# Antibody substitutions against a Moraxellaceae Clp R domain-containing protein

Target, a Clp R domain-containing protein from Moraxellaceae (possibly a single domain of it): MLSRHLEVSLRLAMTLARQKSHEYLTVEHLLLALLENTHAANTLTACNANISALRTELEAYINKHTPTVDADTDQSPQPTQSFDRILQRAIFHVQSIGGGRLVEGSDILVSMFSEHDTYAVYLLKNKVLAVLS

Starting antibody Fv, with heavy (HC) and light (LC) chains each numbered sequentially: VH: DVQLQESGPSLVKPSQTLSLTCSVTGDSLTFLPWSWIRKFPGNRLEYMGYVDHRGRTFYNPSLKSRISITRDTSKNQYYLDLNSVTTEDTATYYCANDQGDYWGQGTLVTVSA VL: DIVLTQSPATLSVTPGNSVSLSCRASQSVGKNLHWYQQKSHESPRLLIKFANQLESGIPSRFSGSGSGTDFTLSINSVETEDFGMYFCQQDYTQLDTFGGGTKLEIK

The two are predicted to dock like this:
């Protein structure tokens, strides 16, 4: 269902959130983790994205704006509704194609664009396409 | 294309509440945190705080007892209320997204008797 | 609070010459240091993000460098339109802070 590389990316997103004691696992954590995924990174580079600049912007936003929990809690970061919708939409899309194809990081990126009201998508639309002005 | 416009009174009396509105037009951008910044006479800039897309706020501790930042997503508007003003609150007030990409033109508010 | 100290307070320059503006943070802000220009009667304008990333539409004569506590904005071959105030800003913490500014004026 999910490719091995995508599973690694999802675990990385969770690790990033846990290391900072973040209350939520957000779309921004997901995009940050996908910058290390070959299929997702190649897609972004083909769209003229500056991966280094994206990483810096995402890290700054996540660090400043993601709520944290007290250090003595055992609770894992909770996926946001947007995070869950992205995954389910990508899975359903790939399943509808058939043929046993696995969900890749690029499928997650495509699904992510339907979450119009996220900083991740704002950054992709405005910083990826900013040079075209 | 995104445009920000501050509006509100230009003169406020001491002890009153300063109330400003930031109107955002063009793209909605309701998912961005929005902040208020003020510039005092003498060119000192002070960050006042932000409200995020879920209505969560952060306030400069120096203002925490007097400040309220709120939003109305349906109107794409952001509000600043500063209670119990003094002449030291005379400044040009700006709204901006918290990342600094978009700024309003600023509005001068004078606090005097 | 992280205090940003800008120097010099005023910098007089003849157009065509190059200048460097300094911003020092009271503790490390990593690369979370940004530069703004503000001309008379205008809003601040973002020039440089994250110490060295030139914003779209900003002339290439502007550049930034540094990390941690010491940061520099450089303007190569100053033009008359560059005169005004320059501020550094950190957003490493939730409480953003600004430097006191450097006024760039014609010599």
């Amino acid at each position: 269902m999910l490719s091995r590389h995508l599973e690694v990316s999802l675990r990385l997103a969770m690790t990033l959130a846990r290391q900072k004691s973040h209350e939520y696992l957000t779309v921004e954590h997901l995009l940050l983790a996908l910058l290390e995924n070959t299929h997702a990174a190649n897609t972004l580079t083909a769209c003229n994205a500056n991966i280094s600049a994206l990483r810096t912007e995402l890290e700054a936003y996540i660090n400043k704006h993601t709520p944290t929990v007290d250090a003595d809690t055992d609770q894992s970061p909770q996926p946001t509704q947007s995070f869950d919708r992205i995954l389910q939409r990508a899975i359903f899309h790939v399943q509808s194609i058939g043929g046993g194809r696995l969900v890749e990081g690029s499928d997650i990126l495509v699904s992510m664009f339907s979450e119009h009201d996220t900083y991740a998508v704002y950054l992709l639309k405005n910083k990826v396409l900013a040079v075209l002005s | 294309d995104v445009q920000l416009q501050e509006s509100g009174p230009s003169l406020v009396k001491p002890s009153q509440t300063l109330s400003l509105t930031c109107s955002v037009t063009g793209d909605s951008l309701t998912f961005l945190p929005w902040s208020w910044i003020r510039k005092f006479p003498g060119n000192r800039l002070e960050y006042m705080g932000y409200v995020d897309h879920r209505g969560r706020t952060f306030y400069n501790p120096s203002l925490k007892s007097r400040i309220s930042i709120t939003r109305d997503t349906s109107k794409n508007q952001y509000y600043l209320d500063l209670n119990s003003v003094t002449t030291e609150d005379t400044a040009t007030y700006y709204c901006a997204n918290d990342q600094g990409d978009y700024w309003g033109q600023g509005t001068l508010v004078t606090v005097s008797a | 609070d992280i205090v940003l100290t800008q120097s010099p307070a005023t910098l007089s320059v003849t157009p065509g010459n190059s200048v460097s503006l300094s911003c020092r943070a009271s503790q490390s802000v990593g690369k979370n240091l940004h530069w703004y220009q503000q001309k008379s009667h205008e809003s601040p304008r973002l020039l440089i993000k994250f110490a060295n990333q030139l914003e779209s539409g900003i002339p290439s004569r502007f550049s930034g460098s540094g990390s941690g506590t010491d940061f520099t904005l450089s303007i190569n071959s100053v033009e008359t339109e560059d005169f005004g105030m320059y501020f550094c800003q950190q957003d490493y913490t939730q409480l953003d802070t600004f430097g006191g500014g450097t006024k760039l004026e014609i010599k």

All structures and outcomes here are computed predictions, and none has been checked by experiment.

## CDR-H1, CDR-H3 and the light chain

Trial 1 combines HC L32N with LC K49L/Y92F and is predicted to bind much more weakly than the starting design, which remains the parent. In the parent, HC L32 in CDR-H1 rests against target Y119 and Y122, framework residue LC K49 forms a salt bridge with target E57, and LC Y92 in CDR-L3 grazes target N63. The variant cannot be placed reliably on the target. Losing hydrophobic packing and a charge pair could explain this, but the individual effects cannot be separated.

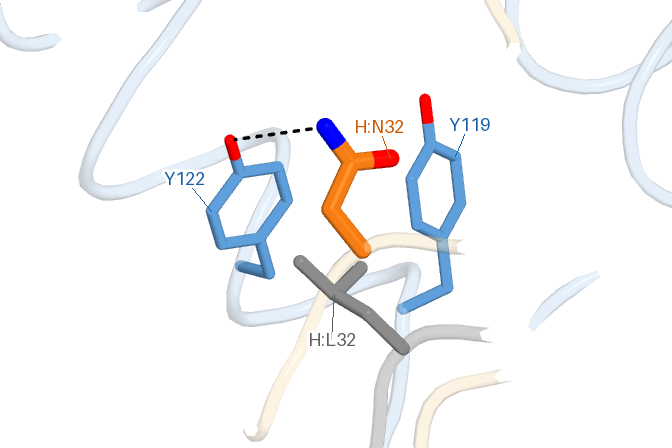
HC L32N beside target Y119 and Y122, with the old side chain gray, the new one orange and target residues blue. Throughout, dashed lines are the polar contacts of just the one model drawn; only those that persist from model to model count as bonds in the text.

Trial 2, HC F31W/D101E, is computed to be favorable and becomes the parent. HC W31 keeps the phenylalanine's packing against target D117 and Y122, though not T118. In CDR-H3, HC E101 retains the hydrogen bond to target Y122 but approaches the like-charged target E57, while HC Q99 loses contact with target Y119. These contacts do not explain the gain.

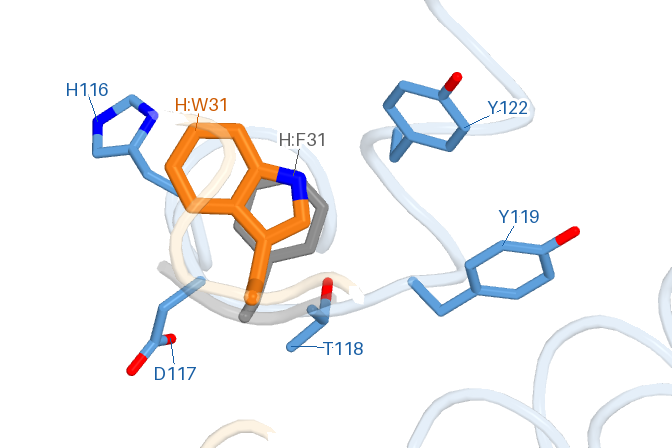
HC F31W with target H116, D117, T118, Y119 and Y122.

In trial 3, HC W31L with LC F50T/Q94D is strongly disfavored by the calculation. The substitutions remove the HC W31 ring from target D117 and Y122, and the CDR-L2 ring of LC F50 from target T56, E57 and A60. They also replace LC Q94 in CDR-L3, which hydrogen-bonds to the backbone of target K64. No dependable binding mode emerges, and any of these changes could contribute.

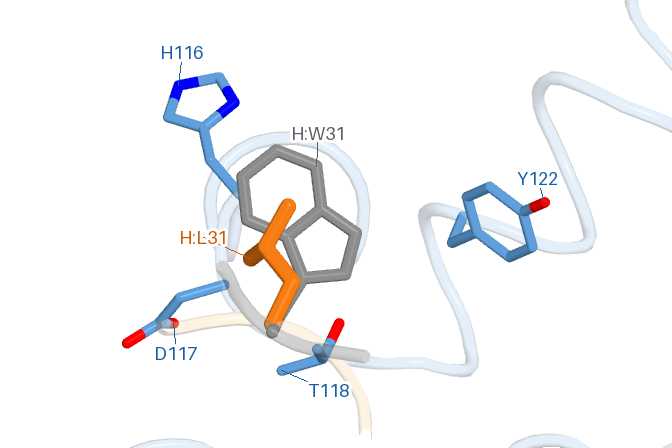
HC W31L, laid onto the parent's pose, with target H116, D117, T118 and Y122.

## The CDR3 loops at target Y122, K64 and H65

Trial 4 makes the reversion HC E101D, which is computed to be very unfavorable. The parent's glutamate hydrogen-bonds to target Y122 despite lying near target E57; with aspartate, the pose becomes uncertain. This variant is simply the starting design plus HC F31W, so the gain in trial 2 depends on HC E101. The longer acid may reach its partner more easily when tryptophan occupies HC position 31.

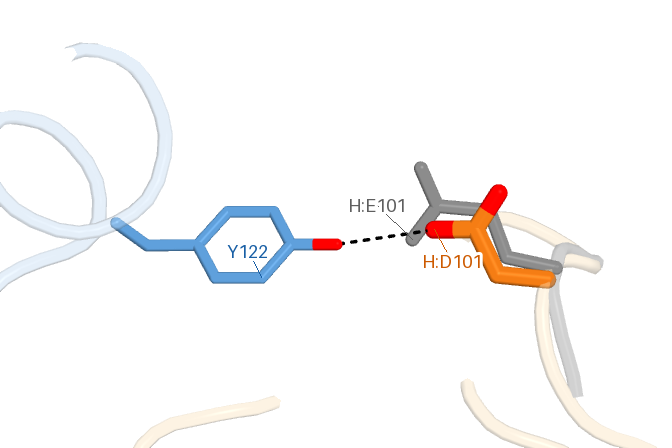
HC E101D beside target Y122.

With HC D98E in CDR-H3, trial 5 is predicted to bind far more weakly. HC D98 forms a salt bridge with target K64 and both hydrogen-bonds to and lies against target H65. Glutamate keeps these interactions and adds packing against K64. Elsewhere, HC Q99 regains target Y119, but HC Y50 loses a hydrogen bond to the target K64 backbone. The extra methylene may shift the neighboring loops, so that preserving charge is not enough.

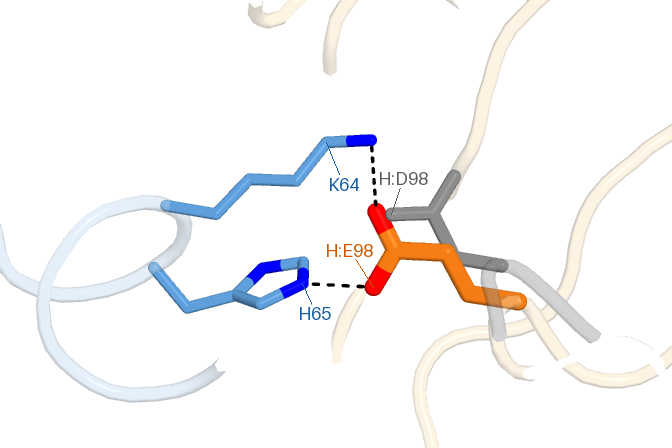
HC D98E with target K64 and H65.

Trial 6 tests LC Q94D alone, and the calculation strongly disfavors it. The parent's hydrogen bond to the target K64 backbone gives way to a complex with no reliable arrangement. Glutamine can donate a side-chain hydrogen bond whereas aspartate normally cannot, and the added charge may also be poorly tolerated. This substitution is enough to produce a loss like that in trial 3, leaving the effects of the other two unresolved.

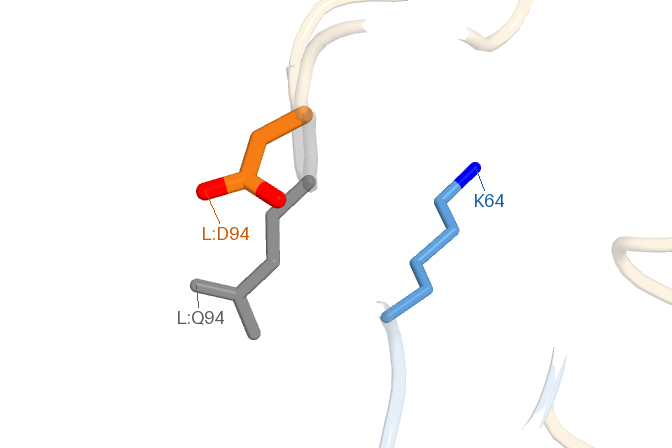
LC Q94D next to target K64.

## CDR-H1 and the CDR3 loops

HC W31S/D98T/Y102S, trial 7, is computed to be highly unfavorable. Small polar side chains replace the HC W31 ring at target D117 and Y122, the HC D98 acid at target K64 and H65, and HC Y102, a CDR-H3 residue that only brushes target Y122. The variant has no trustworthy pose. Lost packing and lost charge pairing are both plausible causes.

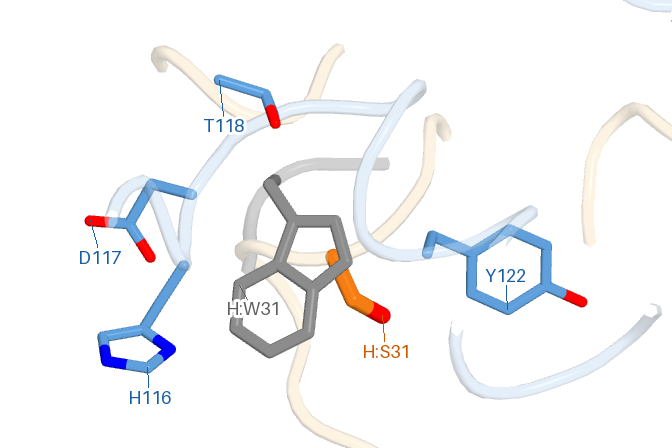
HC W31S with target H116, D117, T118 and Y122.

Trial 8 introduces HC T30R in CDR-H1 and is predicted to bind more tightly, making it the new parent. Neither threonine nor arginine holds a persistent contact with the target here, so direct interactions do not account for the result. Longer-range attraction to an acid such as target D117 is one possibility.

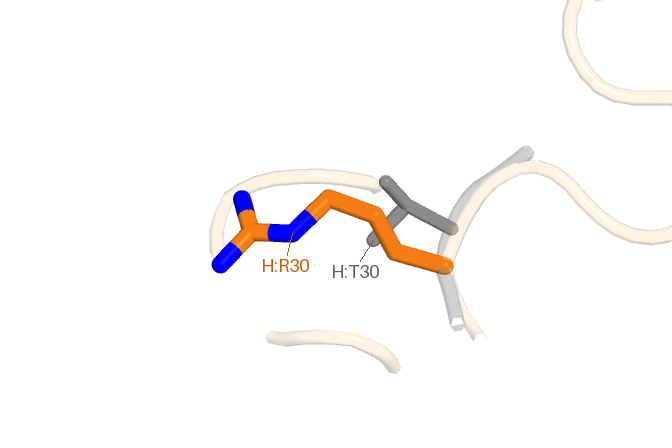
HC T30R, with no target residue close enough to be drawn.

Trial 9, LC D91A/D96G in CDR-L3, is heavily disfavored by the calculation. LC position 91 only skims target K64, whether aspartate or alanine. LC D96 forms a salt bridge with that lysine, and glycine makes no lasting contact in its place. The missing bridge is the likeliest cause, although the charge lost at LC position 91 and the flexibility of glycine may also matter.

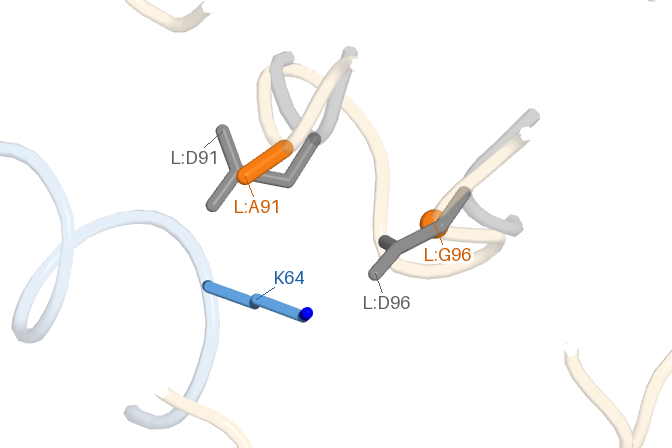
LC D91A/D96G around target K64.

Trial 10 pairs HC E101D with LC Q94K, and predicted binding is much weaker. In this parent, HC E101 remains near target E57, hydrogen-bonds to target Y122 and also forms a salt bridge with target K127. LC Q94 makes only marginal contact with target K64. The variant's position on the target is unresolved. A shorter acid may fall short of its partners, and the new lysine may repel target K64.

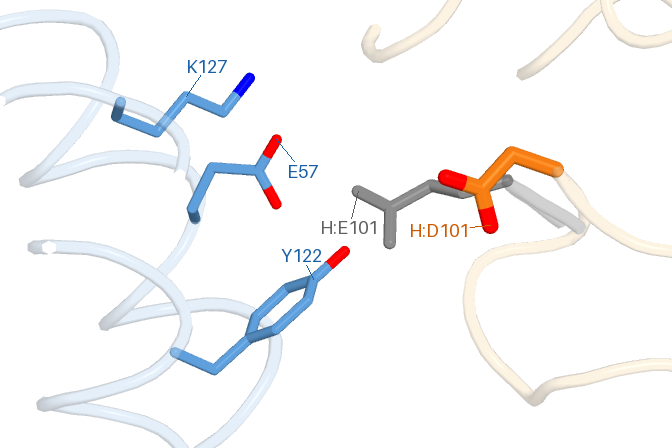
HC E101D with target E57, Y122 and K127.

## Around target H116–Y122 and A53–H65

In trial 11, HC W31Q is favored by the calculation and is carried forward. The tryptophan in this parent packs only against target D117, whereas glutamine hydrogen-bonds to the target H116 backbone and lies against target Y122. HC R30 now packs against target D117 and forms a salt bridge with it, and HC H53 gains a hydrogen bond to target Y61. Packing is lost between HC L29 and target Y122, and between LC Q53 and target A53. The slimmer amide seems to suit this polar loop while leaving room for the neighboring arginine.

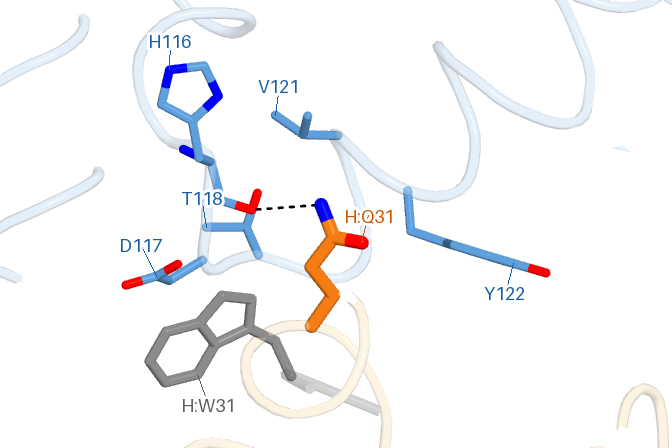
HC W31Q with target H116, D117, T118, V121 and Y122.

Trial 12 combines HC L29F with LC K31N/Q53R; it is predicted to bind more tightly and becomes the parent. In CDR-L2, LC R53 settles against target A53, where glutamine only grazed target A53 and T56. In CDR-L1, LC N31 lightly touches target T56, whereas the lysine had no stable contact. HC position 29 has no consistent partner before or after. Meanwhile, HC S28 gains packing against target Y122 and HC Q31 against target T118, and HC H53 loses its bond to target Y61. Small adjustments may add up, but no single substitution can be credited.

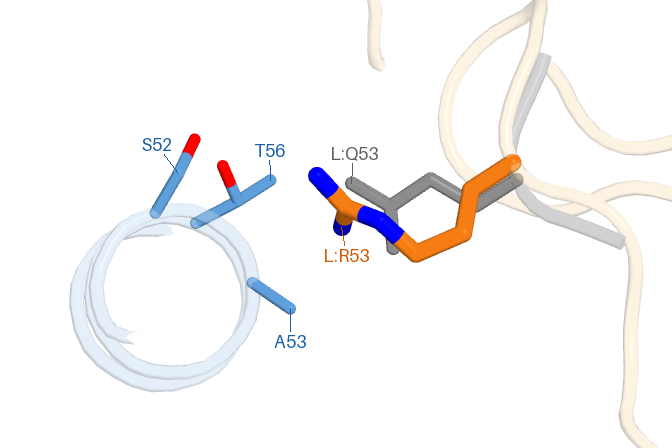
LC Q53R with target S52, A53 and T56.

HC H53K/D98S with LC T93Q, trial 13, is computed to be very unfavorable. HC S98 loses the aspartate's salt bridge to target K64 and scarcely reaches target H65. In CDR-H2, HC K53 trades glancing contacts with target Y61 and D117 for a hydrogen bond to the D117 backbone, while LC position 93 in CDR-L3 stays at the fringe of target K64.

HC F29 gains packing against target Y122, and HC Y50 gains packing and a backbone hydrogen bond at target K64. However, HC S28 and R30 lose packing, and HC Q31 loses its bond to target H116. Given trial 5, replacing HC D98 is a likely contributor, alongside the disturbance of CDR-H1.

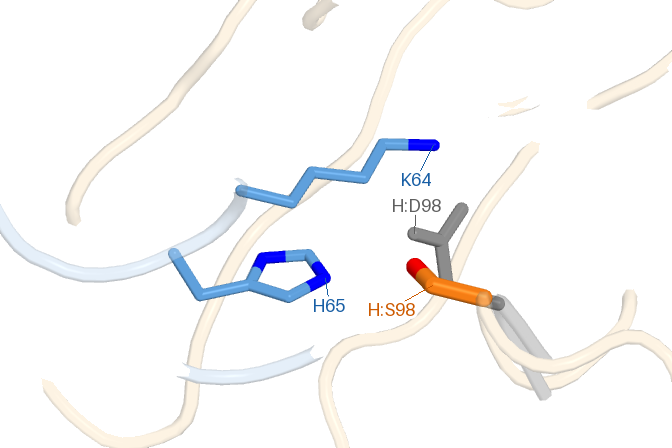
HC D98S with target K64 and H65.

Trial 14, HC Q31I, is predicted to bind far more weakly, so glutamine stays. Isoleucine keeps the packing against target D117, T118 and Y122 and adds target Y119, but its side chain cannot hydrogen-bond to the target H116 backbone. HC R30 loses its packing and salt bridge with target D117, and HC F29 replaces HC S28 against target Y122. Broader hydrophobic contact apparently cannot compensate for the lost polar interactions.

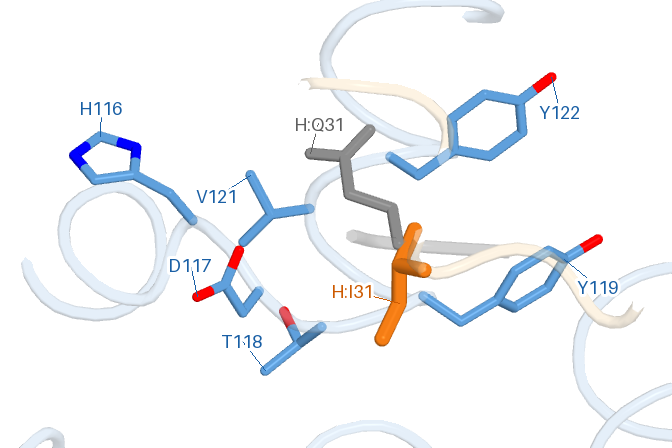
HC Q31I with target H116, D117, T118, Y119, V121 and Y122.

## The whole interface

The best design comes from trial 12. It carries HC L29F/T30R/F31Q/D101E and LC K31N/Q53R, and is predicted to bind much more tightly than the starting design.

Final sequence: VH: DVQLQESGPSLVKPSQTLSLTCSVTGDSFRQLPWSWIRKFPGNRLEYMGYVDHRGRTFYNPSLKSRISITRDTSKNQYYLDLNSVTTEDTATYYCANDQGEYWGQGTLVTVSA VL: DIVLTQSPATLSVTPGNSVSLSCRASQSVGNNLHWYQQKSHESPRLLIKFANRLESGIPSRFSGSGSGTDFTLSINSVETEDFGMYFCQQDYTQLDTFGGGTKLEIK

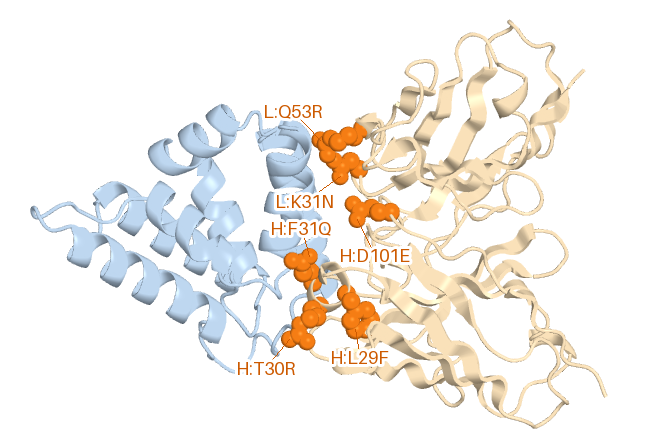
The final complex, with the target pale blue, the binder pale orange and side chains that differ from the start as orange spheres.

The predictions favor well-placed polar and charged side chains. At the target H116–T118 loop, they prefer glutamine at HC position 31 for its backbone hydrogen bond, with HC R30 pairing with target D117. Target K64 is best served by HC D98, which also engages target H65, together with LC D96 and a neutral LC Q94. Near target Y122 and K127, the longer acid HC E101 is preferred.

The favored design also keeps HC L32 against target Y119 and Y122, LC F50 against the target T56–A60 stretch of helix, and LC K49 paired with target E57. These positions, like the substitutions of trial 12, are tested only in combination, so their individual value is less certain. The calculations argue against stripping the acids around target K64, lengthening HC D98, shortening HC E101, placing an acid at LC position 94, or exchanging HC Q31 for a hydrophobic side chain.